Interviewer: The target is a DUF2007 domain-containing protein from Bacteroidota: MKRIFTGPSLVAGAITAELNDMGISPVVRNDTQSGAIAGFGGGVLDQVQLLVREDQYEQAFEVAQKFD

The starting nanobody, numbered sequentially like the target, is: EVQLVESGGGLVQPGGSLRLSCAASGRSISYYVMAWFRQAPGQEREFVAGIGPSGGTTLYADSVRGRFTNSRDNSKNTLYLQMNSLRAEDTAVYYCAALEGVSLSNLELESLYDYWGQGTLVTVSS

Predicted starting complex, target first:
């Protein structure tokens, strides 16, 4: 699995929807945000990662790159 | 899997210039956010500059904005940092770092970067 995107869940959702239309199902990972959610008193980091298989990477990266 | 090697560090006088290079191998940097961080003796590593996979997203630390230029040449698989108007406080080990994929925010967060070079020393002294 390789990462194509890190960022807001709303944008990750848009990328996932387009990938699903192409037959690609990315893995969603809410990395480091677990620590921020569990113990912080400030703002919430809305950071999710999208990962795909290596054989899907180039196609999936092109979708993510639209938001760069 | 991407390997990063910095070069171009050295001794320079205040007001001088240096250009750092970060040569990548193993994979194209076109799939990565590329960044520079630096660490002065006894200090935490701090963000210097970051640039998105296509070059569309850029971010600079306030302390270097207007003096440093981060650029990428994907055809040579190389990241560059042009440092002008150098000051004593710019003395540090400079690291190249890579973050896989597209990232829309928080490029300054060290913990997001997966791959790091060994560093190149820049000394600014009279």
């Amino acid at each position: 699995m390789k990462r194509i995107f890190t960022g807001p869940s709303l944008v990750a959702g848009a990328i996932t929807a387009e990938l699903n239309d192409m037959g690609i199902s990315p893995v969603v990972r809410n990395d480091t945000q677990s620590g921020a959610i569990a113990g912080f008193g400030g703002g919430v980091l809305d950071q999710v990662q999208l990962l795909v298989r290596e054989d899907q990477y180039e196609q999936a990266f092109e979708v993510a790159q639209k938001f760069d | 899997e991407v390997q990063l090697v910095e070069s171009g560090g050295g001794l320079v006088q205040p007001g001088g210039s240096l250009r750092l290079s970060c040569a990548a191998s193993g994979r194209s940097i076109s799939y990565y956010v590329m960044a520079w961080f630096r660490q002065a003796p006894g200090q935490e590593r701090e963000f210097v500059a970051g640039i998105g996979p296509s070059g569309g997203t850029t971010l600079y630390a306030d302390s270097v904005r207007g003096r440093f230029t981060n650029s990428r040449d994907n055809s040579k698989n190389t990241l560059y940092l042009q440092m002008n108007s150098l000051r004593a406080e710019d003395t540090a080990v400079y690291y190249c770092a890579a973050l896989e994929g597209v990232s829309l925010s928080n490029l300054e967060l060290e913990s997001l970067y997966d791959y790091w070079g060994q560093g190149t020393l820049v000394t600014v002294s009279s």

Designer: Every structure and effect here is computed, and none rests on a binding measurement.

Interviewer: What does V102F do in the nanobody's CDR3?

Designer: Its predicted effect is negative. V102 makes backbone hydrogen bonds with the target's I4 and T6, while its side chain rests against F5, F61, A64, Q65 and D68. Phenylalanine keeps those bonds but trades F61, A64 and Q65 for F67, which the binder's L104 stops touching. Binder S103 gains a hydrogen bond and S54 loses one. The ring seems too bulky to sit where valine does.

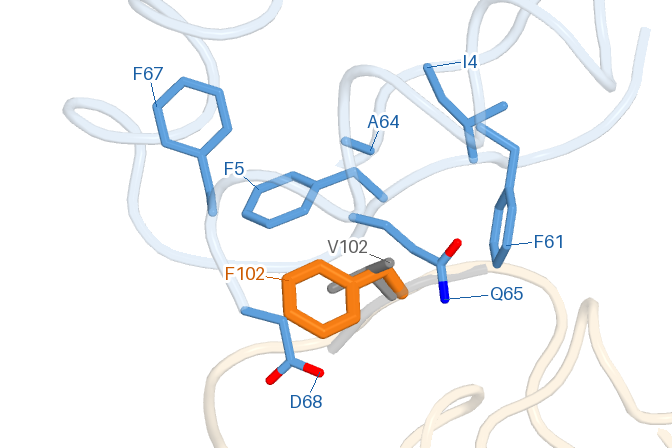
V102F is shown with target F5, F61, F67 and D68, the old side chain in gray, the new in orange and target residues in blue. Here and below, any dashes link polar atoms that lie close in one sampled model; the text follows the consensus of the predictions, so the two can differ.

Interviewer: And Y31F/S54Y/G55W/S105G, across all three loops?

Designer: That mutant is a far poorer predicted binder, with no reliable placement on the target. In the parent, Y31 lies against the target's Y57 and F61, S54 hydrogen-bonds to its D68, and G55 and S105 contribute little. Large rings at 54 and 55 might crowd D68, but no single mutation can be blamed.

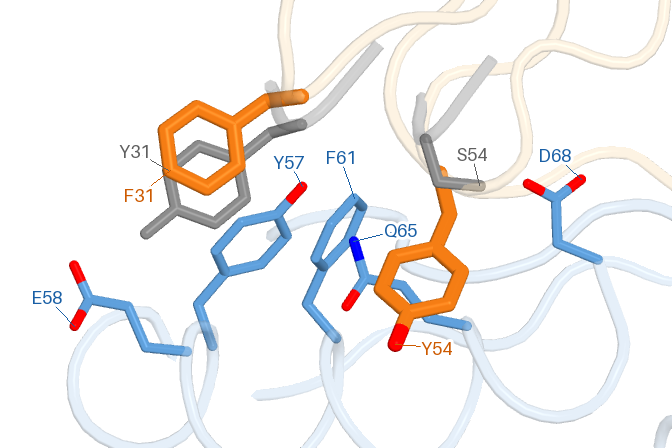
Y31F and S54Y appear with target Y57, F61, Q65 and D68.

Interviewer: How about Y31V/T57V/G101K/V102S?

Designer: It underperforms badly in silico, and its orientation is uncertain. The mutations remove Y31's ring, the T57 hydroxyl that bonds to target D68, and V102's greasy side chain. They also put a long lysine close to the target's R3-to-F5 strand. Any of these could be costly.

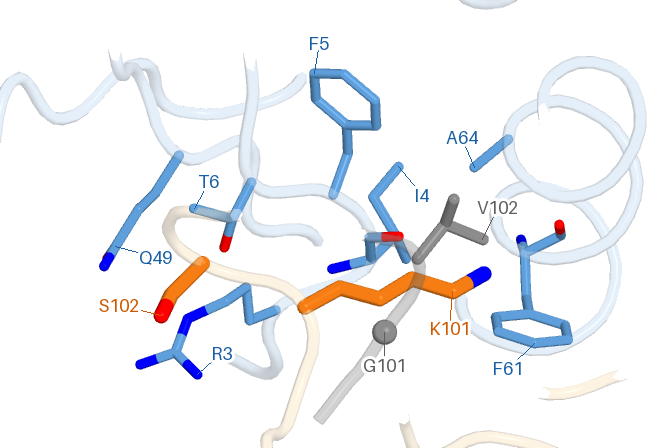
V102S and G101K are overlaid on the parent's pose beside target R3, I4, F5 and F61.

Interviewer: What happens with P53W/L99Q/E100W/G101T?

Designer: The modelled interface deteriorates sharply, leaving no trustworthy arrangement. The parent's P53 leans on target F61, and its E100 lies along K2, R3 and Y57, hydrogen-bonding to the R3 backbone. L99 and G101 only graze the target. The added bulk may not fit, though the individual effects can't be separated.

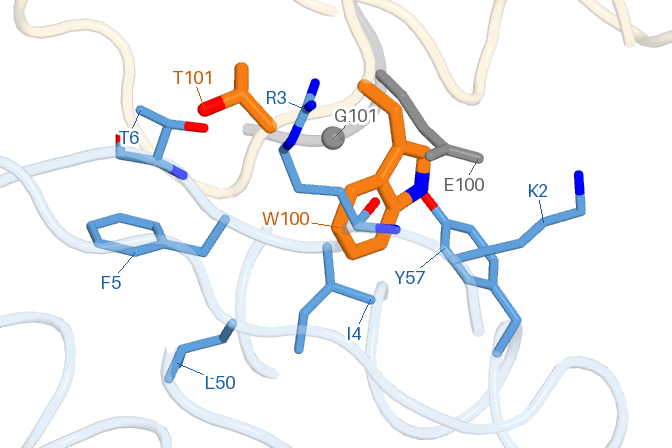
E100W and G101T are overlaid on the parent's pose near target K2, R3, F5 and Y57.

Interviewer: What about Y31R by itself, in CDR1?

Designer: It is predicted to be deleterious. Tyrosine offers a flat aromatic face to the target's Y57 and F61, and a flexible, charged arginine is probably a poor substitute. That is an inference from the parent, since the mutant's position is unresolved.

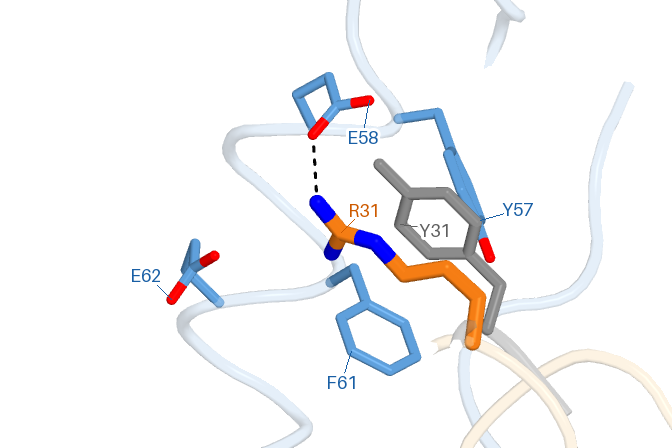
Y31R is drawn with target Y57, E58, F61 and E62.

Interviewer: And G101L alone, in CDR3?

Designer: The predicted effect is strongly negative, and no dependable complex emerges. G101 only brushes the target's R3, I4, F5, Y57 and F61, but it sits between two binder residues that hydrogen-bond to the target's strand. Glycine may supply the clearance or backbone flexibility needed there, which also fits the mutants carrying lysine or threonine.

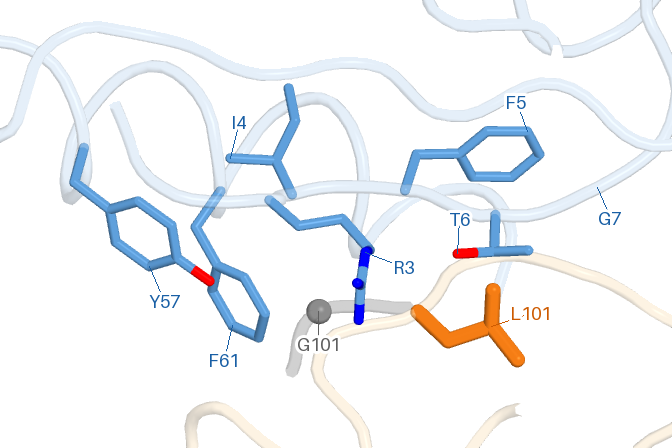
G101L is overlaid on the parent's pose among target R3, I4, F5, Y57 and F61.

Interviewer: How does R27W/Y31R/T57G/L112I fare?

Designer: It underperforms in silico, again without a clear pose. R27W removes a positive charge near the target's K2, but also replaces a side chain lying against K2 and Y57. T57G deletes a hydrogen bond to target D68, and L112 has little contact to lose. Y31R is unfavorable alone, so this says little about the others.

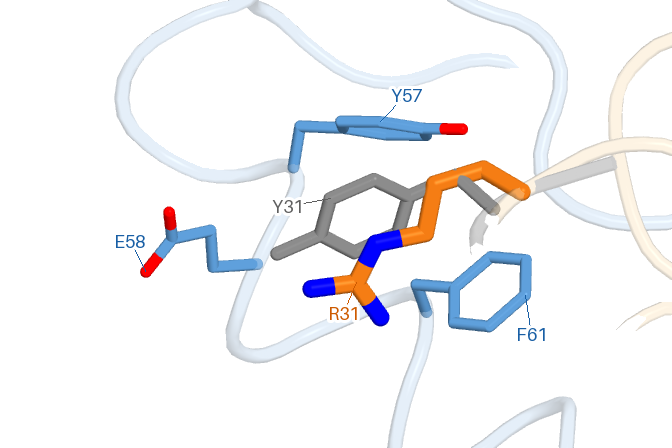
The mutant's Y31R substitution is shown beside target Y57, E58 and F61.

Interviewer: What does S103P do in CDR3?

Designer: It makes a much poorer predicted binder, with no settled placement. S103 only skims the target's T6, but its neighbors V102 and L104 both make backbone hydrogen bonds to that residue. Proline restricts the backbone and lacks an amide hydrogen, so it plausibly distorts this pairing.

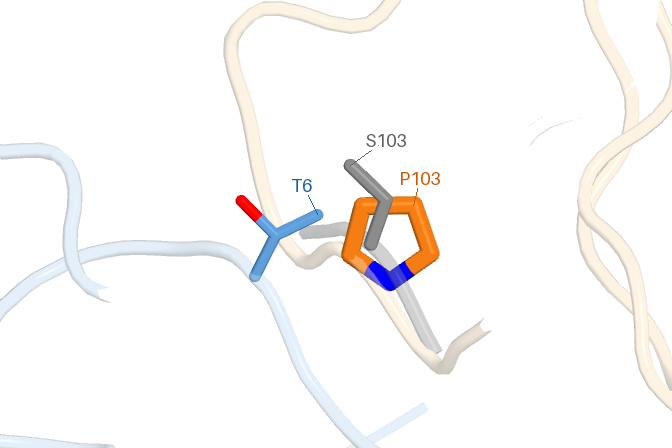
S103P appears next to target T6.

Interviewer: And Y31I/S54K/G55L/L104W?

Designer: This combination is predicted to be highly deleterious, and its pose is unreliable. The parent's L104 nestles against the target's F5, P8, V11 and F67, where tryptophan may be too large. But the mutant also gives up Y31's ring and the S54 hydroxyl near target D68, and enlarges G55, so the cause stays open.

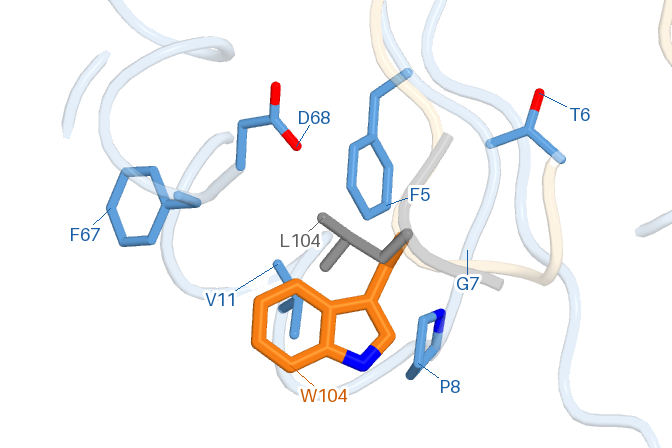
L104W is shown with target F5, P8, V11 and F67.

Interviewer: What about E100L on its own?

Designer: The modelled interface deteriorates severely, and the nanobody has no convincing position. Glutamate can hydrogen-bond to the backbone of target R3, and its negative charge suits the basic K2 and R3. Leucine offers neither, which probably explains the loss.

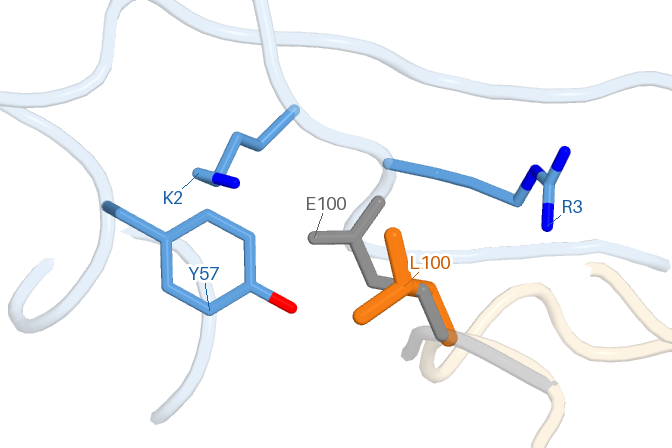
E100L is overlaid on the parent's pose by target K2, R3 and Y57.

Interviewer: And S105A, further along CDR3?

Designer: It is predicted to be neutral, so the parent stays. Serine has no consistent target contact, and alanine just brushes the target's P8. E100's hydrogen bond to the target R3 backbone drops out with little apparent cost, which suggests that this bond alone doesn't account for glutamate's value.

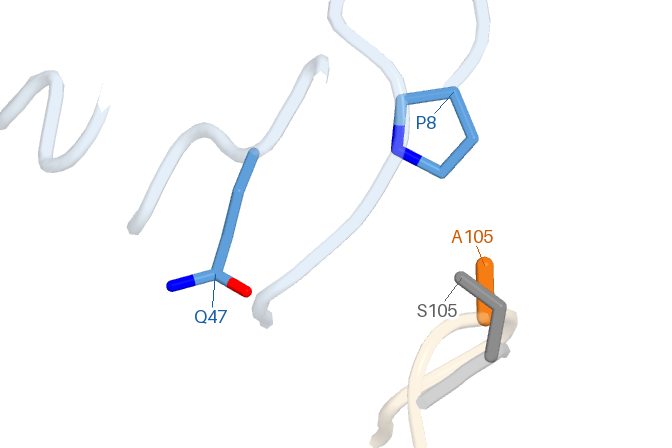
S105A is drawn with target P8 and Q47.

Interviewer: What does S30R do in CDR1?

Designer: The predicted effect is positive, and this mutant becomes the parent. Serine grazes the target's F61, and arginine lightly touches both F61 and Q65, which hardly explains the gain. A positive charge may suit this helix, which carries the acidic E58 and E62.

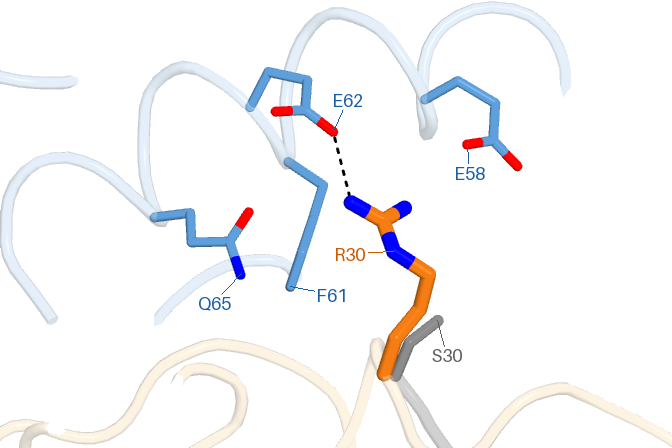
S30R appears alongside target E58, F61, E62 and Q65.

Interviewer: How about G52K in CDR2?

Designer: It outperforms the parent by a wide margin in silico and is carried forward. Glycine scarcely reaches the target's D68, whereas lysine forms a salt bridge with it. The binder's S54 and T57 lose their hydrogen bonds to D68, while S105 gains one to target Q47 and E100 packs more against R3. A charged partner appears to serve this terminal aspartate better than the hydroxyls do.

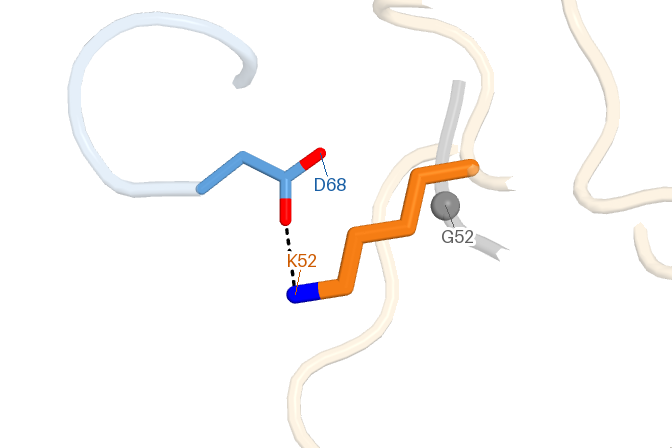
G52K is shown with target D68.

Interviewer: What happens with V102Y in CDR3?

Designer: It is a far poorer predicted binder. Tyrosine keeps the backbone bonds to target I4 and T6, still touches F5, A64, Q65 and D68, and adds a hydrogen bond to D68, losing only F61. Those contacts don't explain so large a drop. Taken with phenylalanine, it suggests that an aromatic ring fits poorly here.

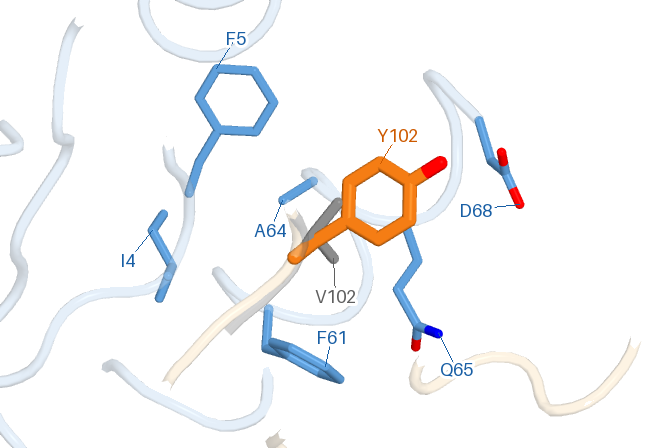
V102Y is drawn among target F5, F61, A64, Q65 and D68.

Interviewer: And P53V/S54G/L109D/L112R, in CDR2 and CDR3?

Designer: The modelled interface improves, making this the new parent. V53 keeps proline's contact with target F61 and adds Q65. R112 forms a salt bridge with target D31, where leucine only grazed Q47. S54 has little contact left to lose, and position 109 has no stable contact either way. Binder V102 loses F61, and S105 loses its bond to Q47. The new bridge and packing are plausible contributors, but neither is isolated.

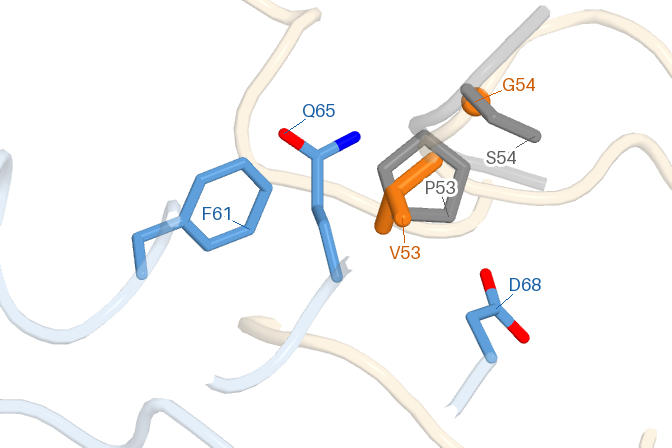
P53V and S54G appear with target F61, Q65 and D68.

Interviewer: What does L104D do in CDR3?

Designer: Its predicted effect is strongly negative. In this parent, leucine sits against the target's F5, P8, V11 and D68 and makes a backbone hydrogen bond with T6. Aspartate loses all that, keeping only a faint touch on T6. A short, charged side chain is presumably ill suited to a mostly hydrophobic patch beside another aspartate.

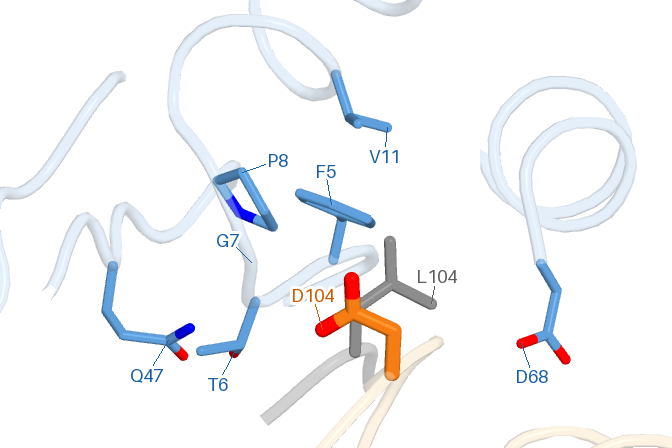
L104D is shown with target F5, T6, P8, V11 and D68.

Interviewer: Which design comes out best overall?

Designer: The one carrying S30R/G52K/P53V/S54G/L109D/L112R is a far better predicted binder than the start. Its interface is confidently modelled, and R30 now forms a salt bridge with target E62. Its sequence is: EVQLVESGGGLVQPGGSLRLSCAASGRSIRYYVMAWFRQAPGQEREFVAGIKVGGGTTLYADSVRGRFTNSRDNSKNTLYLQMNSLRAEDTAVYYCAALEGVSLSNLEDESRYDYWGQGTLVTVSS

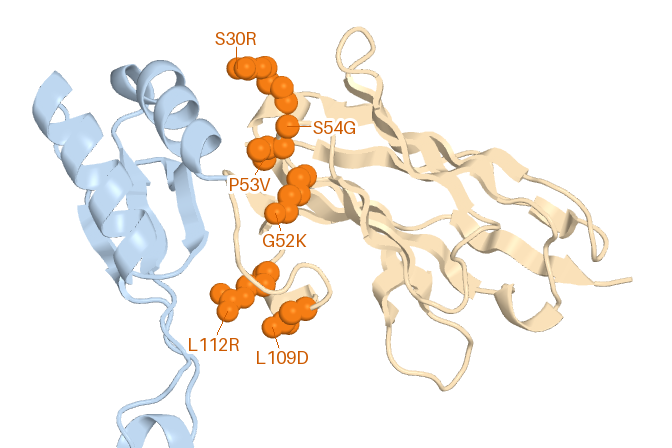
The whole final complex has the target in pale blue, the binder in pale orange and side chains that differ from the start as orange spheres.

Interviewer: So what does this target want from a binder?

Designer: The predictions favor a CDR3 whose backbone pairs with the target's R3-to-T6 strand. That means acidic E100 near the target's K2 and R3, glycine at 101, compact hydrophobic V102 between strand and helix, and L104 against F5, P8 and V11. Binder Y31 supplies an aromatic face for target Y57 and F61, and V53 also rests on F61.

Around that core, they favor complementary charges, most clearly binder K52 with target D68. R30 pairs with target E62, R112 with D31 and D114 with R3, though the last two are not tested individually. They disfavor arginine at binder position 31, leucine at 100, added bulk at 101, aromatic rings at 102, proline at 103 and aspartate at 104.